The target is peroxiredoxin-5 from Bruchini: MIDPLELLETMDDIIATGSTLPSIALYEDTPEQKVFLSKTVVGKRVVIVGVPGAFTPDCTTIHLPGYVDHADILKEQGIDEIICISVNDPFVMKAWSTKLKASGKVRMLADTNAEFTLALGLACHLPVLGGVRSRRYSMVVYNEKVVHLKVEVDTSSLKCSLVEALEFPNLNII

The starting design is a 63-residue minibinder: DDWIARLTEEQRQQLLSIMARVIRDMYVYFTEAVEGGLKINPPRFIRRFKRYQRLYRRIAQAA

The two are predicted to dock like this:
């Protein structure tokens, strides 16, 4: 019998370092407020955190609080913005932002139809969460280009995508 | 193939939306079929899925 988990792990074509971000709308706070991260990241160093879902236990108790708590330190070290993306609607993402006290620390963007996540090759299928969701990852982007990408091996893993595991390109002074 | 470069922004966004629906359906179908023991040809399906996903990404990155 073929191992289903092995097949699922080989399915996606994951975005490579050096690639530009897809120009696909994400939603901040309301469905009327579109954000294109491909424009947001121009001239900036940005951390992007992808999560399986707002209000889920690990995302809410460990993963996002780590980034919220370290946001000021990261910004002192040259990170312009810290962004969380989840396949949720923007009302849910706003409510979650309030629960985490993320305002001014981490921007919460909704990938309502998984369109952005699918373009990264970082989707997963979680039927009990409503279908296609995001894998857990952290990404560093410099001026539109992916510099680092760390993807957890499964949705229960909390290792390489944690704030403590971030790597910064600190040699790019020019 | 320059046809991607000739898309207007409106055409590009419309195409991305349609393709994303197709990719989601392929993703759900494959994962449920494998978990449910349905007859599929996994290596062939994965190759076609990746080809489609790469095209989708190229169109998304063309802006």
């Amino acid at each position: 019998m073929i191992d289903p988990l092995e097949l699922l792990e080989t399915m996606d074509d994951i975005i490579a370092t050096g690639s530009t971000l897809p120009s696909i709308a994400l939603y901040e706070d309301t469905p009327e407020q579109k954000v294109f991260l491909s424009k947001t990241v121009v001239g900036k160093r940005v951390v992007i955190v992808g999560v399986p879902g707002a209000f889920t236990p690990d995302c809410t108790t460990i993963h996002l609080p780590g980034y919220v708590d370290h946001a000021d330190i990261l910004k002192e070290q040259g990170i312009d913005e810290i962004i969380c993306i989840s396949v949720n609607d923007p009302f849910v993402m706003k409510a979650w932002s309030t629960k985490l006290k993320a305002s001014g620390k981490v921007r919460m963007l909704a990938d309502t139809n998984a369109e952005f996540t699918l373009a990264l090759g970082l989707a997963c299928h979680l039927p009990v969460l409503g279908g296609v969701r995001s894998r857990r990852y952290s990404m560093v982007v410099y001026n539109e280009k992916v510099v680092h990408l760390k993807v957890e091996v499964d949705t229960s893993s909390l290792k390489c995508s944690l704030v403590e595991a971030l790597e910064f390109p600190n040699l790019n002074i020019i | 193939d320059d046809w991607i470069a000739r898309l207007t922004e409106e055409q590009r966004q419309q195409l991305l939306s349609i393709m994303a629906r197709v990719i989601r359906d392929m993703y759900v179908y494959f994962t449920e079929a494998v978990e449910g023991g349905l007859k599929i040809n996994p290596p062939r399906f994965i190759r076609r899925f990746k080809r489609y996903q790469r095209l989708y990404r190229r169109i998304a990155q063309a802006a």

The binder lays its second and third helices across a site formed by target residues near the N-terminus, including Met11, Asp12, Asp13 and Thr20 to Ile24, together with the helix bearing Glu115, Leu118 and Ala119 and the strand residues Ala123, His125 and Val132. The structures are computed, and every effect on binding is a judgment from a model's assessment of the interface, not a measurement. All mutations are in the binder, and each variant is compared with its parent, the best design so far.

With Glu32Gln and Phe45Trp, predicted binding is essentially unchanged. Gln32 lets go of target His125, while Trp45 rests against target Met11 as the phenylalanine did. The Glu32 contact therefore looks dispensable, and position 45 seems to have room for a larger ring. The starting design remains the parent.

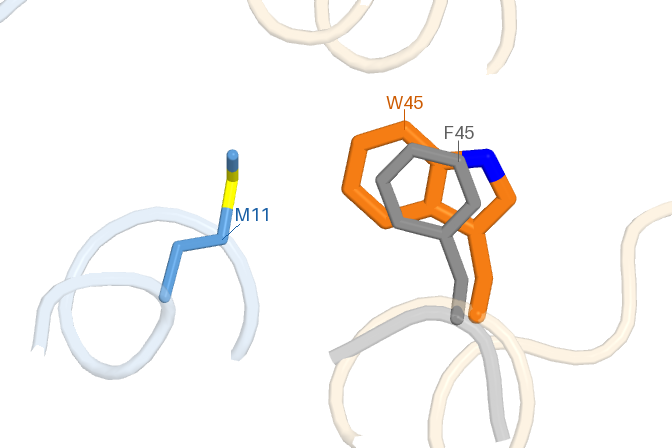
Phe45Trp beside target Met11, with the old side chain gray, the new one orange and target residues blue. Throughout, dashed lines are the polar contacts of just the one model drawn; the text follows the consensus of the predictions, so the two can differ.

Arg24Phe with Gln61Leu lowers predicted affinity. Arg24 hydrogen-bonds to the backbone of target Asn113 and lies along Leu118 and Val132; phenylalanine has no side-chain donor and keeps only Val132. Leu61 trades a hydrogen bond to the target's Thr20 backbone for contact with Leu21 and Pro22. Either lost bond could contribute, and neither mutation is kept.

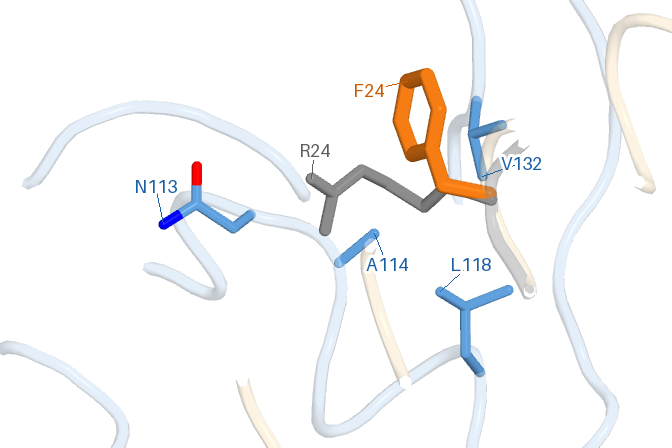
Arg24Phe with target Asn113, Ala114, Leu118 and Val132.

The combination of Phe30Tyr, Arg54His and Arg57Tyr is predicted to weaken binding. Both arginines form salt bridges with target Asp13, and Arg57 also hydrogen-bonds to the backbone at Asp13 and Ala119. His54 disengages and Tyr57 only grazes the surface, while Tyr30 stays on target Met11. Binder Lys50 picks up a salt bridge to Asp13, but apparently cannot make up the difference.

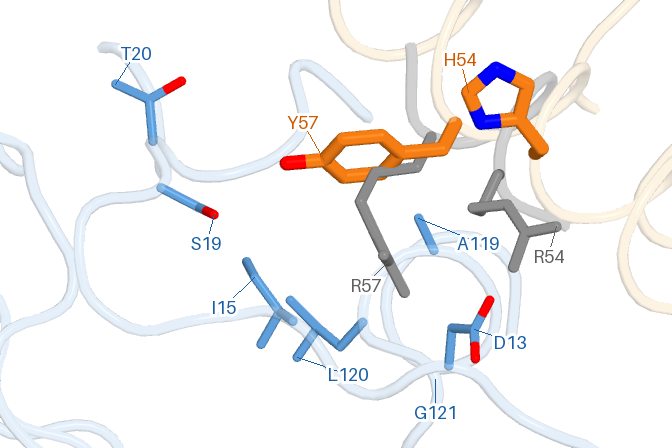
Arg57Tyr and Arg54His near target Asp13, Ile15 and Ala119.

For Tyr27Asn, Pro42His and Lys50Leu, predicted affinity is far lower, and the model cannot place the binder reliably. In the parent, Tyr27 hydrogen-bonds to target Asp12 and the Ala123 backbone, Lys50 bonds to the target's Thr10 backbone, and Pro42 contributes little contact. Losing both the ring and the amine is a plausible cause.

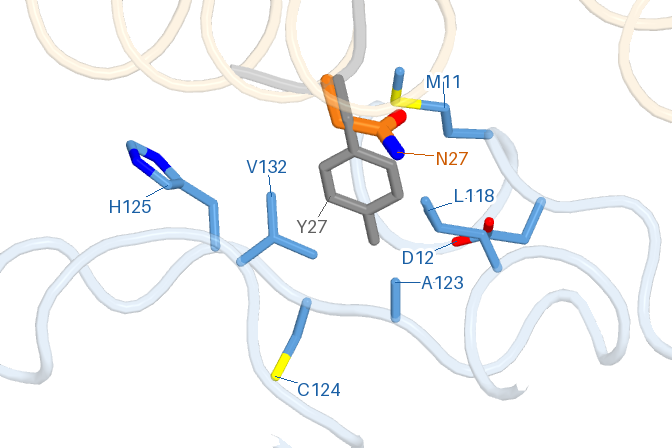
Tyr27Asn, overlaid on the parent's pose, near target Asp12, Leu118 and Ala123.

Glu35Asp, Phe49Arg and Arg57Pro together are predicted to be severely damaging, leaving no dependable model of the complex. Glu35 has no lasting target contact, so suspicion falls on the others. Arg49 puts a charge where a ring covered target Met11, and proline both removes the Arg57 hydrogen bonds and probably distorts the third helix.

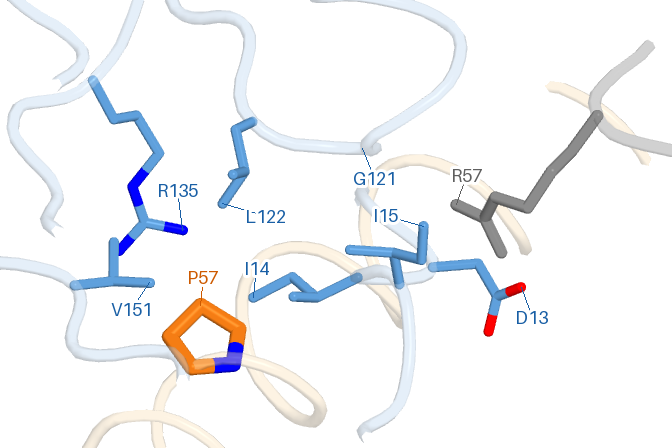
Arg57Pro, overlaid on the parent's pose, near target Asp13, Ile14 and Ile15.

With Arg24Asn, Tyr27Glu and Gln53Tyr, the modelled interaction gets much weaker, and the binder's placement becomes uncertain. Asn24 is probably too short to reach target Asn113, and Glu27 would bring an acid close to target Asp12. Gln53, which bonds to Asp12 and the target backbone at Asp13 and Leu118, gives way to a bulky ring. Their separate effects cannot be resolved.

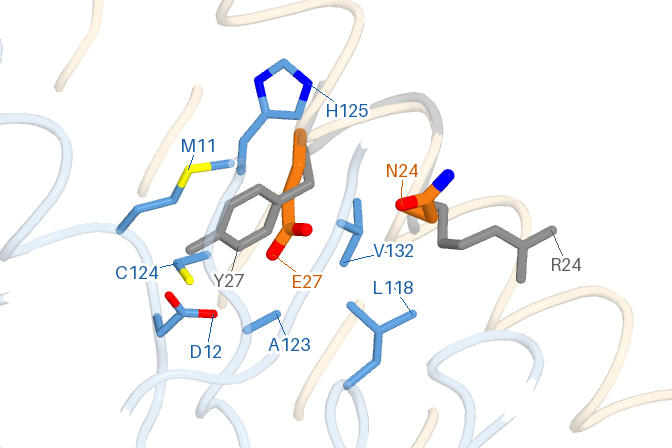
Tyr27Glu and Arg24Asn, overlaid on the parent's pose, near target Asp12, Leu118 and Val132.

Pro42Tyr with Gln61Met is predicted to strengthen binding. Tyr42 settles against target Leu7, which proline only brushed. Met61 gives up the glutamine's backbone hydrogen bond and lies across target Thr20, Leu21 and Pro22. Added nonpolar contact at both ends of the third helix may explain the gain, which comes even as Lys50 gains a salt bridge to target Asp13 and Arg57 loses its own. This variant becomes the parent.

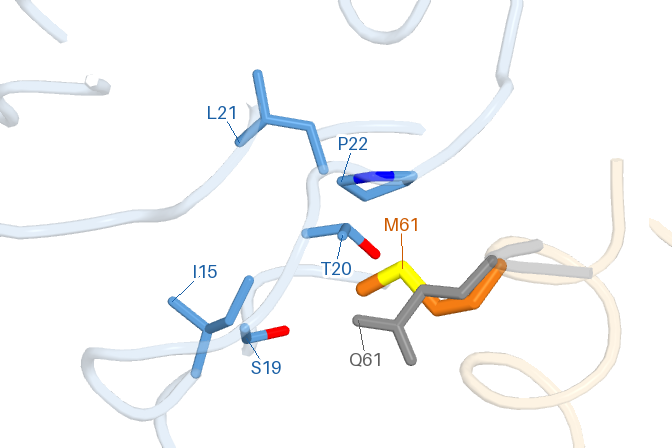
Gln61Met with target Thr20, Leu21 and Pro22.

Adding Thr31Asp, Val34Arg and Gln53His improves predicted binding. Asp31 preserves the hydrogen bond to target His125, while Arg34 leaves target Pro4 and only skims Leu7. His53 loses the bond to target Asp12 but keeps the one to the Leu118 backbone, and both bonds to and leans on Asp13. Binder Ile46 gains contact with target Glu9 and Thr10, while Tyr27 loses its hydrogen bonds. No single mutation can be credited, and all three pass into the new parent.

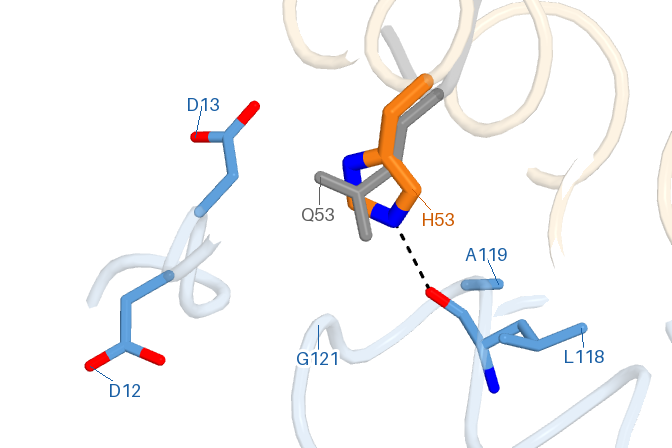
Gln53His with target Asp12, Asp13 and Leu118.

Predicted affinity is lower with Ile46Arg and Tyr56Phe. Phe56 still covers target Leu118 and Ala119 but lacks the hydroxyl that bonds to the Glu115 backbone. Arg46 replaces the isoleucine's packing at target Glu9 and Thr10 with a Leu7 contact and a hydrogen bond to Thr10. The missing hydroxyl is a reasonable suspect, though it is not tested alone.

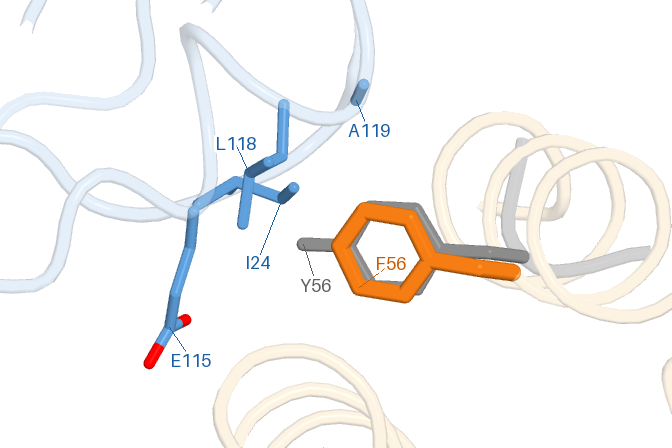
Tyr56Phe with target Ile24, Glu115, Leu118 and Ala119.

Ala5Lys and Val28Ile are predicted to be tolerated. Position 5, in the first helix, has no sustained target contact either way. Ile28 keeps target His125 and reaches Val132 as well, but the extra contact brings no clear benefit, so the parent stands.

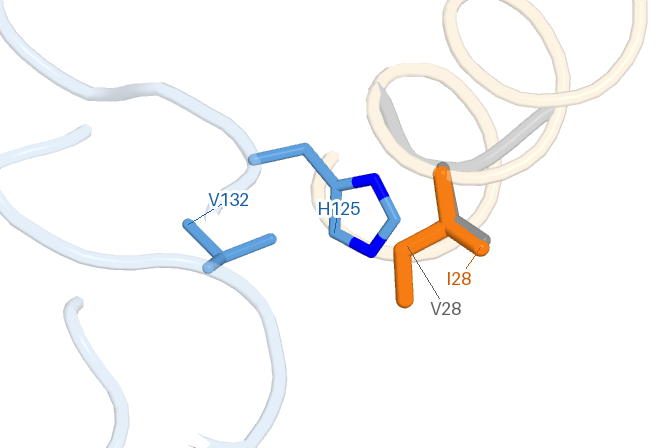
Val28Ile with target His125 and Val132.

Tyr42Val, Lys50Phe and Met61Phe reduce predicted binding. Val42 loses target Ile2, where the tyrosine sits in this parent. Phe50 stays on target Met11 but cannot replace the lysine's hydrogen bonds to the Thr10 and Asp12 backbone. Phe61 extends its reach to target Ile15 and Ala119, so a broader contact at one position does not guarantee a better prediction overall.

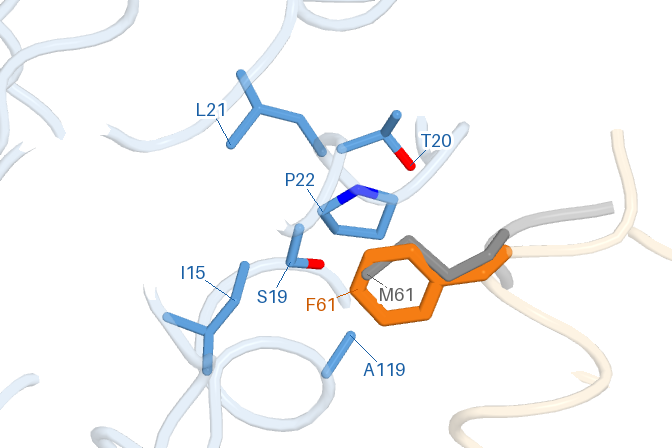
Met61Phe with target Ile15, Thr20, Leu21, Pro22 and Ala119.

The modelled interaction gets much weaker with Ala60Val, Met61Leu and Ala62Met. Ala60 sits against target Ile24, close enough for a backbone-to-backbone hydrogen bond with Ser23. Valine touches more of the target but loses that bond, suggesting that its bulk holds the helix away. Leu61 retains only a glancing contact with target Thr20, and Met62 finds no partner.

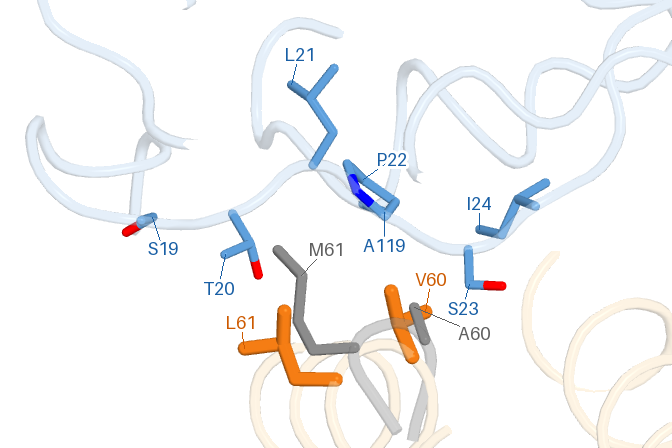
Ala60Val and Met61Leu beside target Thr20 to Ile24 and Ala119.

Tyr27Val, Arg57Leu and Met61Val are predicted to weaken binding greatly, and no trustworthy pose emerges. Tyr27 now lies over target Met11, Leu118 and Ala123, and Arg57 has its Asp13 salt bridge in this parent along with its backbone bonds. Shorter aliphatic side chains at all three positions probably leave gaps and unpaired polar groups.

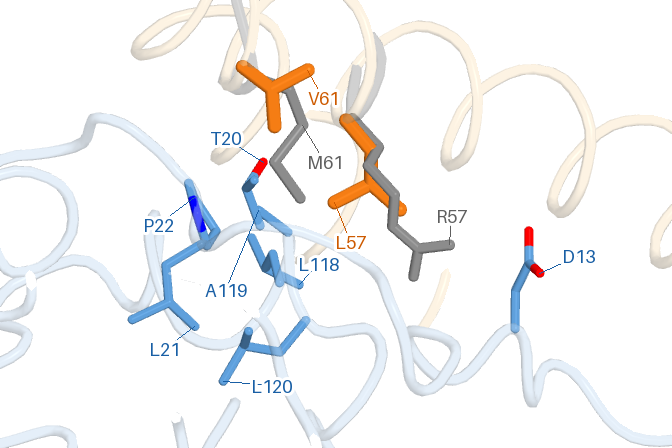
Arg57Leu and Met61Val, overlaid on the parent's pose, near target Asp13, Pro22 and Ala119.

With Tyr27Leu, Asp31Ser and Ile46Lys, predicted affinity is about the same. Leu27 makes only light contact around target Leu118 and Ala123, so an aromatic ring is apparently not essential here. Ser31 keeps the hydrogen bond to target His125 without a charge, and Lys46 shifts to target Met11. The Arg57 salt bridge drops out with no evident net cost. The parent is retained.

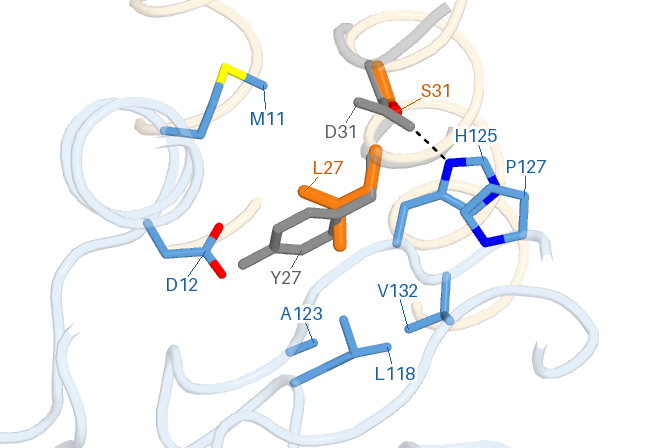
Tyr27Leu and Asp31Ser with target Met11, Leu118, Ala123 and His125.

Arg24Leu with Lys50Glu gives a far lower predicted affinity. Both new side chains still touch the target, Leu24 at Leu118 and Val132 and Glu50 at Met11, but the hydrogen bonds to its backbone at Asn113, Thr10 and Asp12 are gone. Glu50 also brings negative charge to an acidic stretch of the target, which probably adds to the loss.

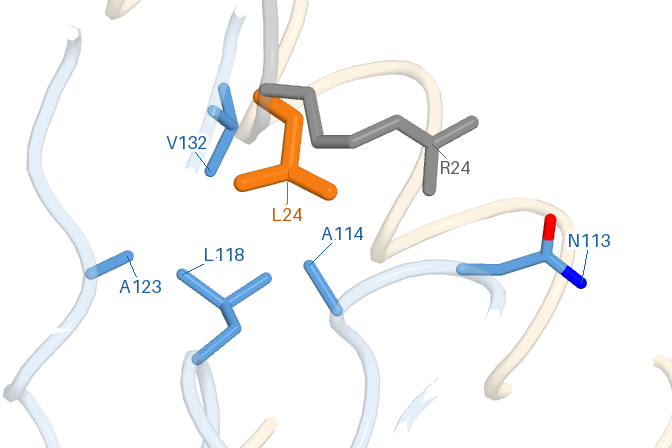
Arg24Leu with target Asn113, Leu118 and Val132.

For Ile46Val, Arg57Lys and Ala60Val, predicted binding is sharply reduced. Lys57 keeps the salt bridge and backbone bond to target Asp13 but loses the bond to Ala119, perhaps because one amine cannot span what a guanidinium can. Val60 again lacks the bond to target Ser23, and Val46 moves from target Glu9 and Thr10 to Leu7 and Met11. Preserving the charge at 57 is not enough in this combination.

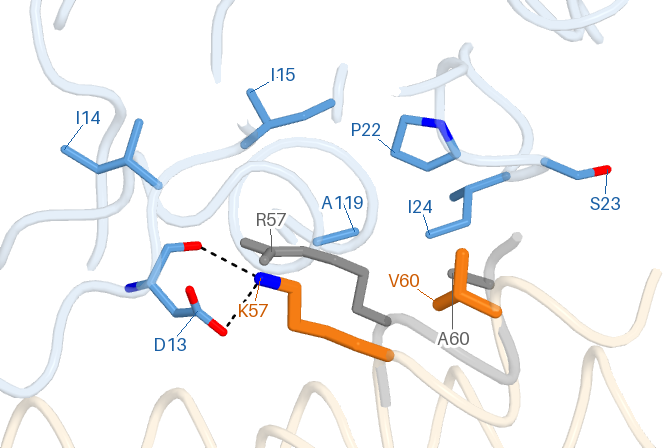
Arg57Lys and Ala60Val with target Asp13, Ser23, Ile24 and Ala119.

Phe30Ile, Arg57Met and Ala60Met are predicted to be very damaging, and the model cannot settle on a complex. Ile30 removes a ring from target Met11, Met57 cannot supply the arginine's hydrogen bonds, and Met60 would probably crowd the close approach to target Ser23 and Ile24.

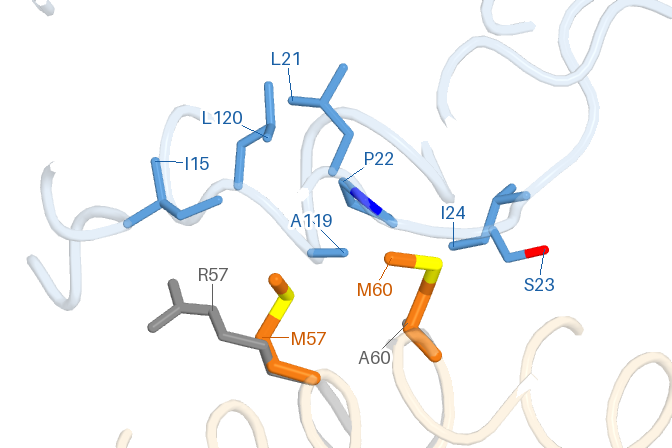
Arg57Met and Ala60Met, overlaid on the parent's pose, near target Ile15, Ser23, Ile24 and Ala119.

With Arg34Gln and Arg57Glu, the modelled interaction is far weaker. Gln34 exchanges a marginal contact with target Leu7 for one with Pro4. Glu57 touches target Ala119 but loses the backbone bonds and puts a negative charge close to Asp13. That switch from attraction to repulsion is the likelier cause.

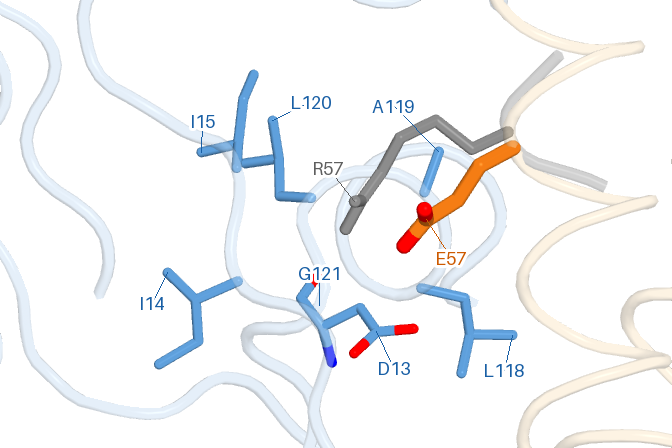
Arg57Glu with target Asp13, Ile15 and Ala119.

Phe49Gln and Arg57Ile lower predicted affinity. Gln49 still touches target Met11, though binder Tyr27 and Phe45 lose it. Ile57 rests on target Ala119 with none of the arginine's polar interactions. The drop is smaller than in the glutamate variant, consistent with avoiding repulsion, although the accompanying mutations differ.

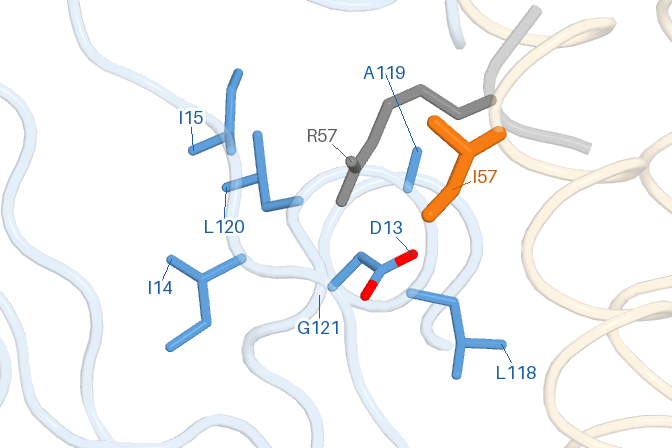
Arg57Ile with target Asp13, Ile15 and Ala119.

The best design carries Thr31Asp, Val34Arg, Pro42Tyr, Gln53His and Gln61Met. Its predicted binding is far better than the starting design's, and its interface is modelled with confidence: DDWIARLTEEQRQQLLSIMARVIRDMYVYFDEAREGGLKINYPRFIRRFKRYHRLYRRIAMAA

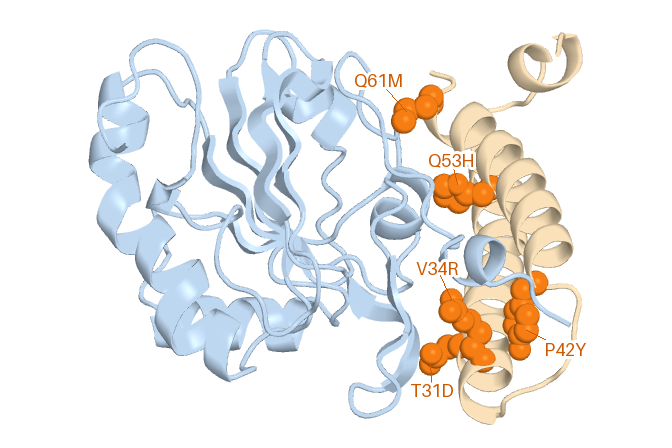
The whole final complex, with the target pale blue, the binder pale orange and side chains that differ from the start as orange spheres.

Since the mutations all come in groups, preferences at single positions remain inferences. The predictions most consistently favor side chains that donate hydrogen bonds to the target's backbone: binder Arg57 to Asp13 and Ala119, Lys50 to Thr10 and Asp12, Arg24 to Asn113 and, on thinner evidence, Tyr56 to Glu115. Every variant replacing one of these has lower predicted affinity. The Arg57 salt bridge comes and goes among well-performing variants, so its backbone bonds may matter more. Position 60 is best left as alanine, allowing the main chains to meet at target Ser23.

Around these anchors, the predictions favor nonpolar cover for target Met11 from binder Phe30, Phe49 and an aromatic at 45, with tyrosine or leucine at 27. They also favor Tyr42 near the target's N-terminus, Met61 across target Thr20 to Pro22, His53 beside target Asp13, and a small hydrogen-bonding residue at 31 facing target His125. Positions 5, 28 and 32 appear permissive. They argue against acids at 27, 50 or 57 near the target's aspartates, proline at 57, extra bulk at 60, and trading the anchoring hydrogen bonds for hydrophobic contact alone.